The target is a lysosomal aspartic protease-like protein from Endopterygota: GLVSKNVFSFYLARDTSSSKGGELILGGSDSSYYKGSLTYVPVSEQGYWQFSLGGATLGGKTLCSNGCQAIADTGTSLIIAPLSAYNKFANIVNSDSDGYVDCSLISSLGDIEFVISGKSFAVPASQYIIQEDSETCYSAISYIGTDFWILGDIFLGLYYSEFDMGNNRIGFAPVA

The starting design is a 75-residue minibinder: QRIRYFLDDDDEPKDIEAVAEAIGVDVDDLELALEQMGGREEPLMRVGDRYFLLELISAGEPPQYRLRRARRRRR

Co-folded model of the target and the binder:
């Protein structure tokens, strides 16, 4: 077969009650966990699962467009944006300095769309705005000093990921 | 999706090479996968149709793990 033993994949169902770790599949992928086929992007930098991002938008407004880089990181819970993208995002959503936003934005904001290998990978507002209670909402988009995006659990919970060490690439598909 | 698991009683500490041997994978592949999961608590590991829970029990040199087989329960 063509299934490489130098491959692992990760399935994180965002609705699991355990909230522990997701499912790490060694030696391949399970196509029952995703829809369609995997979209592959080459790893661009040694040391991380880092790749070129074609761009990112929020409701059609550009967050980054040239030279964007991202890593896929199962060890990060949120999405980390580089400074200029974070500032554009924060301005559009009118977040305060602690990341709080108006809860009405869950139903009114458009998707964040990441372009990976020419395809759009959307994150709806219901995923990137986290509601803690009826009156308290905060953004799952943060800044911690990186000059690249970190696509953590907010993204990986929506998109099944295959980490192909043998071909130095990452595969993504929507979770089933 | 709620999945119930029953764990075996294997409490034998294992280094990473013993874990890789027990689950039937290349140790280097296992190390790379665990590095990606390093900040994530106790993912459920799957090899083929077999499921395992891997717990770090000592961070020494070498690290020591508890590896228990998990069996899915059908309802």
């Amino acid at each position: 077969g063509l299934v490489s033993k130098n491959v692992f994949s990760f399935y994180l169902a965002r609705d699991t009650s355990s909230s522990k770790g997701g499912e790490l599949i060694l030696g391949g992928s399970d196509s029952s966990y995703y829809k369609g086929s995997l979209t592959y992007v080459p790893v661009s930098e040694q040391g991380y699962w880092q790749f070129s991002l074609g761009g990112a938008t929020l409701g059609g407004k550009t967050l980054c467009s040239n030279g964007c880089q991202a890593i896929a990181d199962t060890g990060t819970s949120l999405i980390i944006a580089p400074l200029s993208a974070y500032n554009k995002f924060a301005n559009i959503v009118n977040s305060d300095s602690d990341g709080y936003v108006d809860c009405s934005l869950i139903s009114s904001l458009g998707d964040i769309e990441f372009v990976i290998s020419g395809k759009s990978f959307a994150v709806p507002a219901s995923q990137y705005i986290i509601q803690e209670d009826s009156e308290t909402c905060y953004s799952a988009i943060s800044y911690i000093g990186t000059d690249f995006w970190i696509l953590g659990d907010i993204f990986l919970g929506l998109y099944y990921s295959e980490f192909d060490m043998g071909n130095n690439r990452i595969g993504f598909a929507p979770v089933a | 999706q709620r999945i119930r698991y029953f764990l075996d009683d294997d409490d034998e500490p294992k280094d990473i090479e013993a874990v890789a041997e027990a689950i039937g994978v290349d140790v280097d592949d296992l190390e790379l996968a665990l590095e990606q999961m390093g900040g994530r608590e106790e993912p459920l590991m799957r090899v083929g149709d077999r499921y395992f829970l891997l717990e770090l029990i000592s961070a020494g040199e070498p690290p020591q793990y508890r590896l228990r087989r998990a069996r899915r329960r059908r309802r």

The binder's third helix lies against a hydrophobic patch that includes target F8, L24 and M165, while its first strand pairs with the target backbone around L24 and L26. Every structure and outcome here is a computed prediction, untested by experiment. Each round makes swaps in the parent sequence, the best design so far, and is compared with it.

Q: Before ordering M37V+M45L+R46Y, should we expect it to hurt binding?

A: Yes, predicted binding suffers badly. Both methionines rest on target L24, and binder R46 forms salt bridges with target E23 and D30, which tyrosine cannot replace. The variant has no reliable pose, so blame is hard to assign.

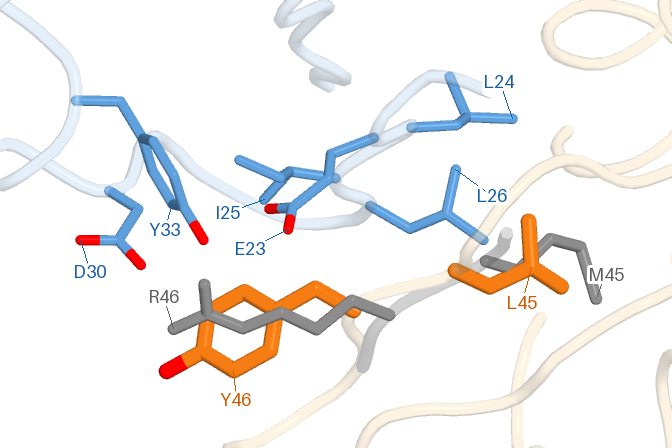
R46Y and M45L near target E23, L24 and D30, with old side chains gray, new ones orange and the target blue. The close-ups each come from a single predicted structure, whose polar contacts are dashed; the text counts only contacts that most of the models share.

Q: Would you expect L30K+L32K+L44Q to help engage the target?

A: No, it should greatly hinder engagement. No dependable pose emerges. Binder L32 covers target M165, where a charge is plausibly unwelcome. L30 only grazes the target, and L44 binds through its backbone.

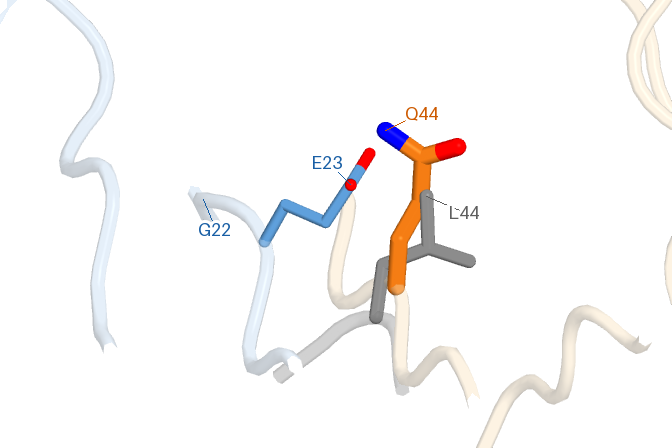
L44Q beside target G22 and E23.

Q: What does Q36A+E42S+P43I do to binding?

A: It enhances predicted binding. On the helix, A36 sits against target F8 and F10 and hydrogen-bonds to target T74. On the strand, I43 covers target F10, G22, E23 and L24, a stretch proline scarcely reached. Better hydrophobic packing may outweigh losing binder E42's salt bridge to target K20. All three swaps enter the parent sequence.

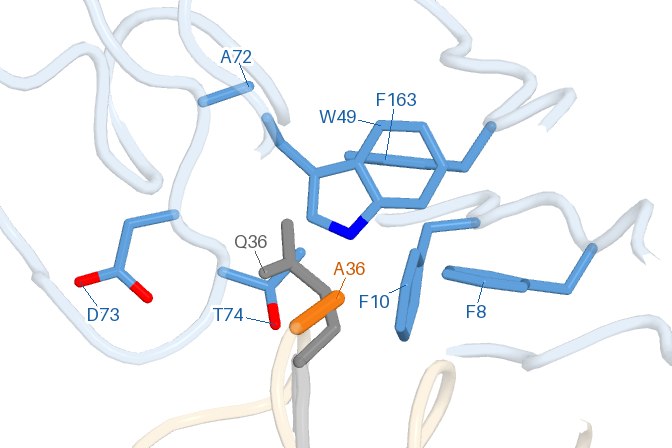
Q36A among target F8, F10 and T74.

Q: Does A33V+A36N+V47I improve, impair or maintain binding?

A: It likely impairs it severely. Binder N36 trades target F8 and F10 for W49, V33 extends to target L26, and I47 keeps valine's contact with that leucine. Crowding under the helix is one possible cause.

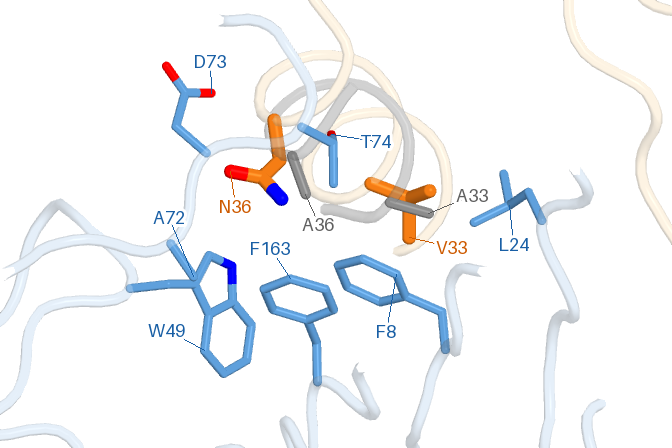
A36N and A33V near target F8, L24 and W49.

Q: Which direction does binding move with L32G+M45H?

A: Steeply downward in the prediction, with no trustworthy pose. Glycine removes the side chain covering target M165 and can loosen a helix, while histidine brings polarity to target L24.

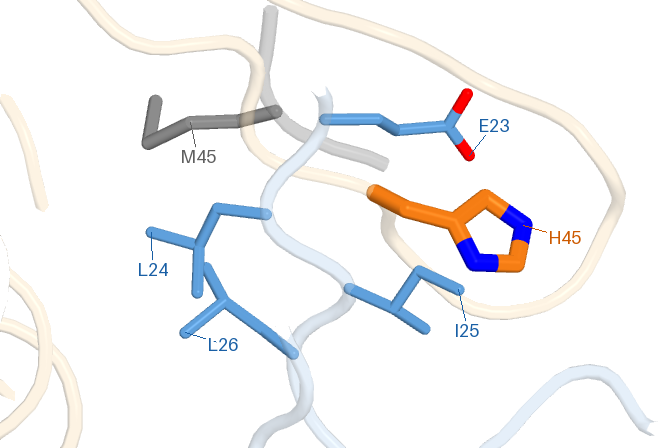
M45H near target L24 and L26, with the variant laid onto the earlier design's pose.

Q: Is L30I+A33V+A36L likely to strengthen binding?

A: No, it probably weakens it greatly, and the model cannot place the binder with confidence. Both binder alanines face target F8, so enlarging them together may hold the helix away.

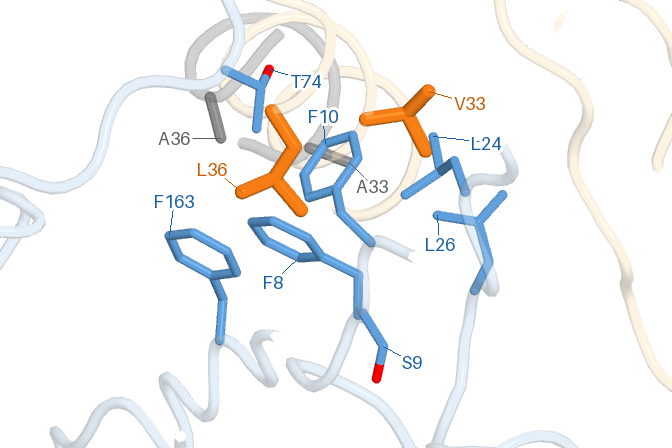
A36L and A33V near target F8, F10 and L24, with the variant overlaid on the earlier pose.

Q: Before A33V+E55R goes on the order sheet, does it hurt binding?

A: Yes, predicted binding falls sharply. Binder V33 adds target L26 to alanine's contacts with F8 and L24, while position 55 makes no lasting contact either way. Every variant carrying A33V has fared badly, suggesting tight space, though it is never tested alone.

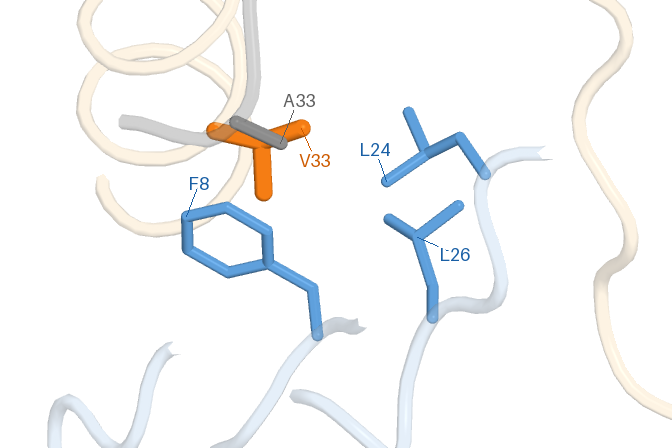
A33V against target F8, L24 and L26.

Q: Would you expect I23Y+M37A to aid engagement?

A: No, it should hinder it considerably, and no firm pose is found. Alanine probably cannot replace binder M37's packing on target F10, though tyrosine could also disturb the second helix, where I23 skims target L26.

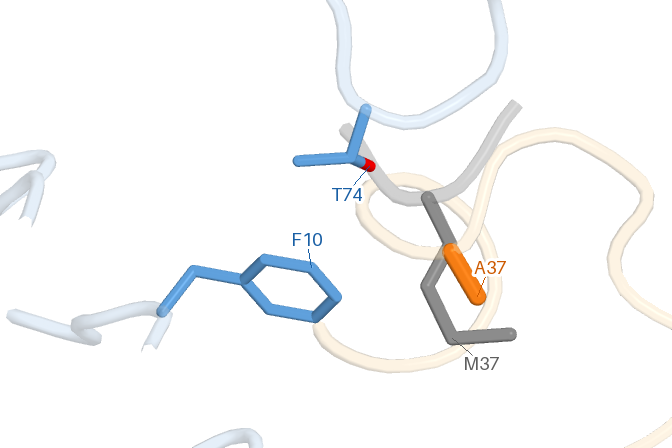
M37A beside target F10 and T74.

Q: How does R40H+V47M affect binding?

A: It strongly impairs predicted binding. In the binder's loop, the shorter, mostly neutral histidine keeps a hydrogen bond to target T74 but loses arginine's bond to G21 and salt bridge to D153. Binder M47 still meets target L26, making the arginine's loss the likelier cause.

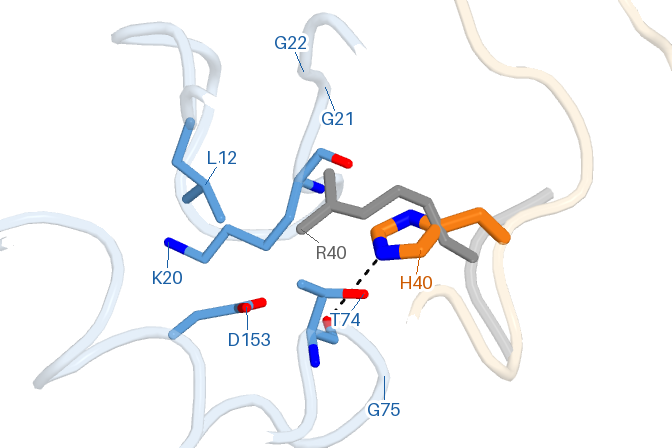
R40H near target G21, T74 and D153.

Q: What is your estimate for R2E+L32V+A36N?

A: It likely maintains binding, and the parent sequence stays. Binder V32 still covers target M165, and position 2 remains unengaged. N36 leaves target F8 and F10 but holds on to T74, so asparagine alone probably doesn't explain the earlier drop with A33V+A36N+V47I.

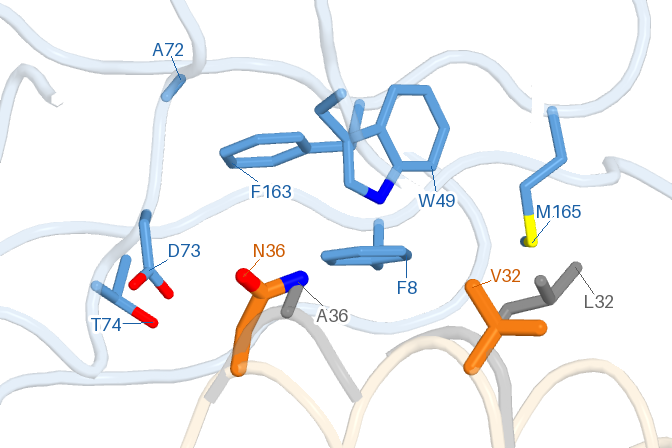
A36N and L32V near target F8, T74 and M165.

Q: Which way does R2E alone move binding?

A: Nowhere; the prediction stays about flat. Neither charge at this spot in the first helix makes a stable target contact.

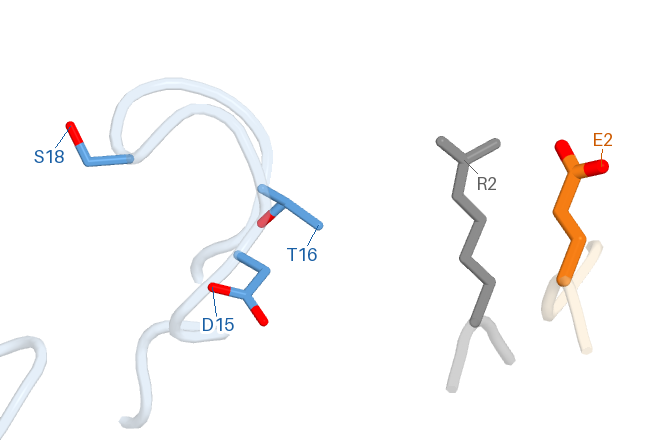
R2E near target D15, T16 and S18.

Q: Is Y51L likely to tighten binding?

A: No, it probably weakens it. The binder's second strand loses a glancing touch on target E23, while binder V47 gains target V3. These small changes don't explain the decline.

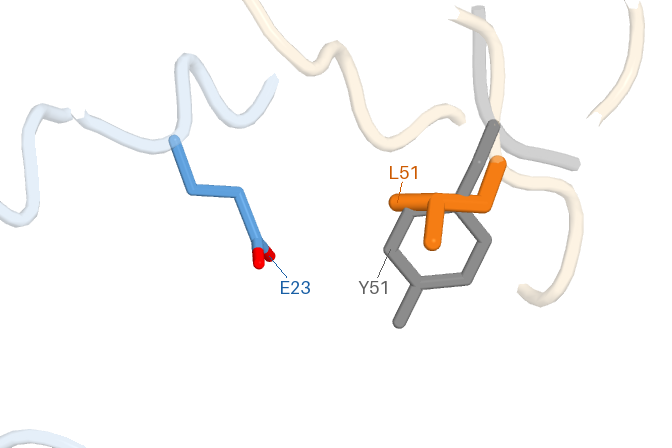
Y51L near target E23.

Q: Before ordering R2Y, should we expect binding to suffer?

A: Yes, predicted binding drops. The tyrosine brushes target Y11, and binder R72 gains a hydrogen bond to target Y33. The contacts offer no clear reason for the loss.

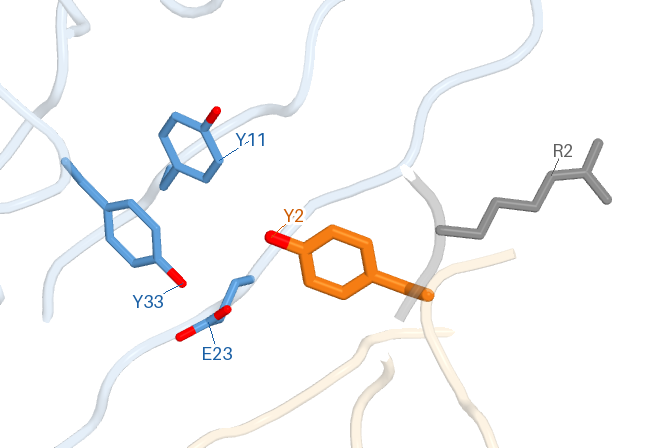
R2Y with target Y11, E23 and Y33, the old binder laid onto the new pose.

Q: Would you expect D29L to help engagement?

A: Yes, it should help. On the third helix, aspartate hydrogen-bonds to the backbone of target N6, whereas leucine nestles against target V7, L26 and M165. A nonpolar side chain appears to suit these greasy neighbours better. D29L joins the parent sequence.

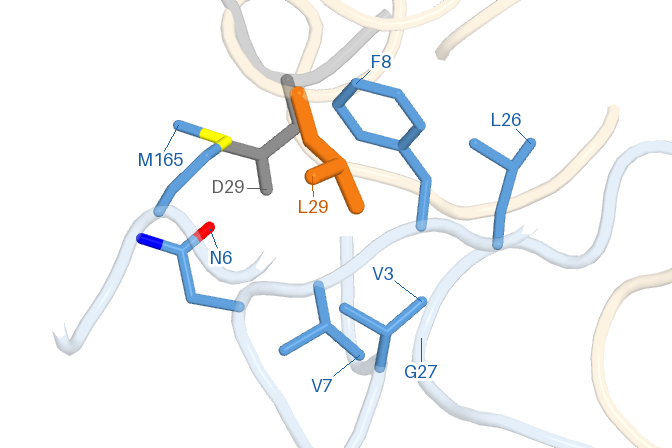
D29L among target N6, V7, L26 and M165.

Q: What does I43V+R46Q do to binding?

A: It impairs predicted binding. The shorter V43 loses target F10 and only skims L24. Binder Q46 keeps the strand pairing and hydrogen-bonds to target D30, but the salt bridges to E23 and D30 disappear. Either loss could matter.

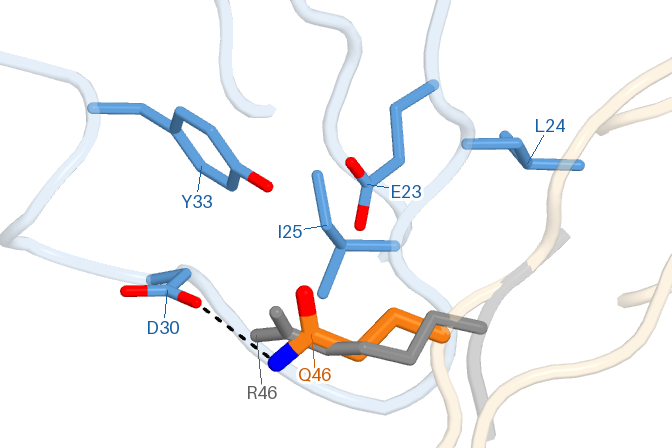
R46Q near target E23, I25 and D30.

Q: Does R72P improve, impair or maintain binding?

A: It likely maintains it. Neither residue in this binder loop holds on to the target, and the swap is not kept.

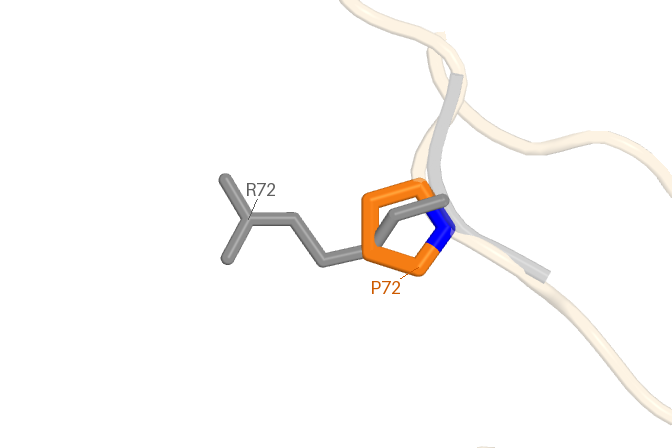
R72P, with no target residue close enough to draw.

Q: Which direction does binding go with Y5A+L30Y?

A: Upward, by prediction. Binder position 5 stays off the target, and Y30 grazes target L26 as leucine did. Binder M45 picks up L26 while L29 lets it go, hinting at a resettled interface without really explaining the gain. Both swaps are carried forward.

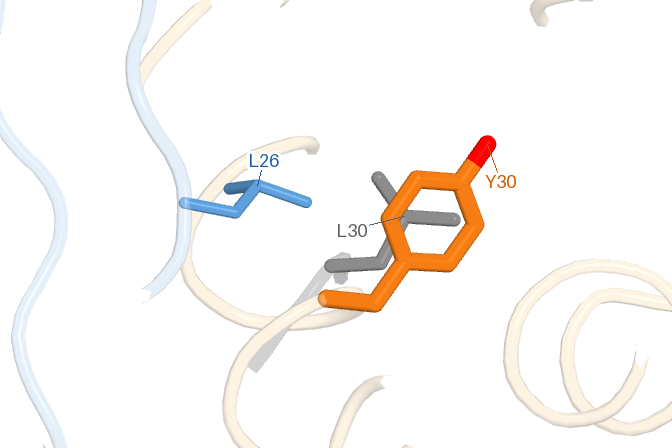
L30Y beside target L26.

Q: Is A36Y+R73L+R75V likely to strengthen binding?

A: No, it probably weakens it a great deal. Binder Y36 reaches target W49 but leaves F10, and binder I43 and M45 shed contacts, as though the ring displaces them. In the tail, R73 loses its light touch on target K20 and R75 its salt bridge to target E23, so the tyrosine may not be solely responsible.

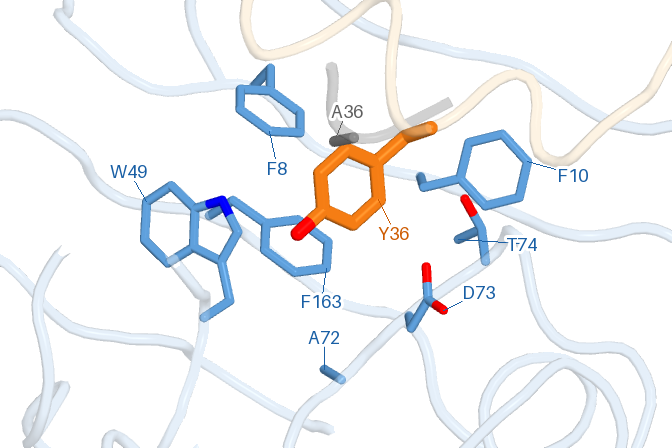
A36Y among target F8, F10 and W49.

The best design carries Y5A+D29L+L30Y+Q36A+E42S+P43I. It has a confidently modelled interface and is predicted to bind far better than the start: QRIRAFLDDDDEPKDIEAVAEAIGVDVDLYELALEAMGGRESILMRVGDRYFLLELISAGEPPQYRLRRARRRRR

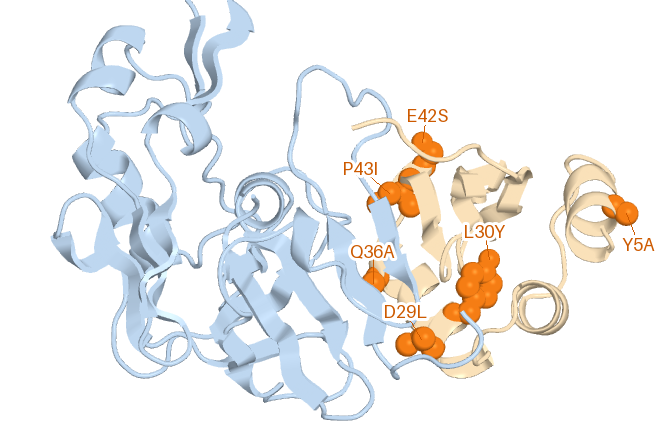
The final complex, target pale blue and binder pale orange, with changed side chains as orange spheres.

For this target, the predictions favor a close-fitting hydrophobic helix. Leucine at binder position 29, the only gain traced to a single swap, meets target V7 and M165. Position 32 suits leucine or valine against M165, and methionine at 37 covers target F10. Alanines at 33 and 36 sit against target F8, although asparagine at 36 is tolerated in one combination.

Along the binder's strand, they favor isoleucine at 43 over target F10 and L24, backbone pairing through 44 and 46, and nonpolar M45 and V47 by target L26. Long, positive side chains suit the nearby acids: binder R40 for target D153, R46 for E23 and D30, and R75 for E23.

They disfavor R2Y and Y51L individually. With less certainty, since these swaps come in groups, they also argue against valine at 33, leucine or tyrosine at 36, lysine or glycine at 32, shortening 37 or 43, and giving up the salt-bridging arginines.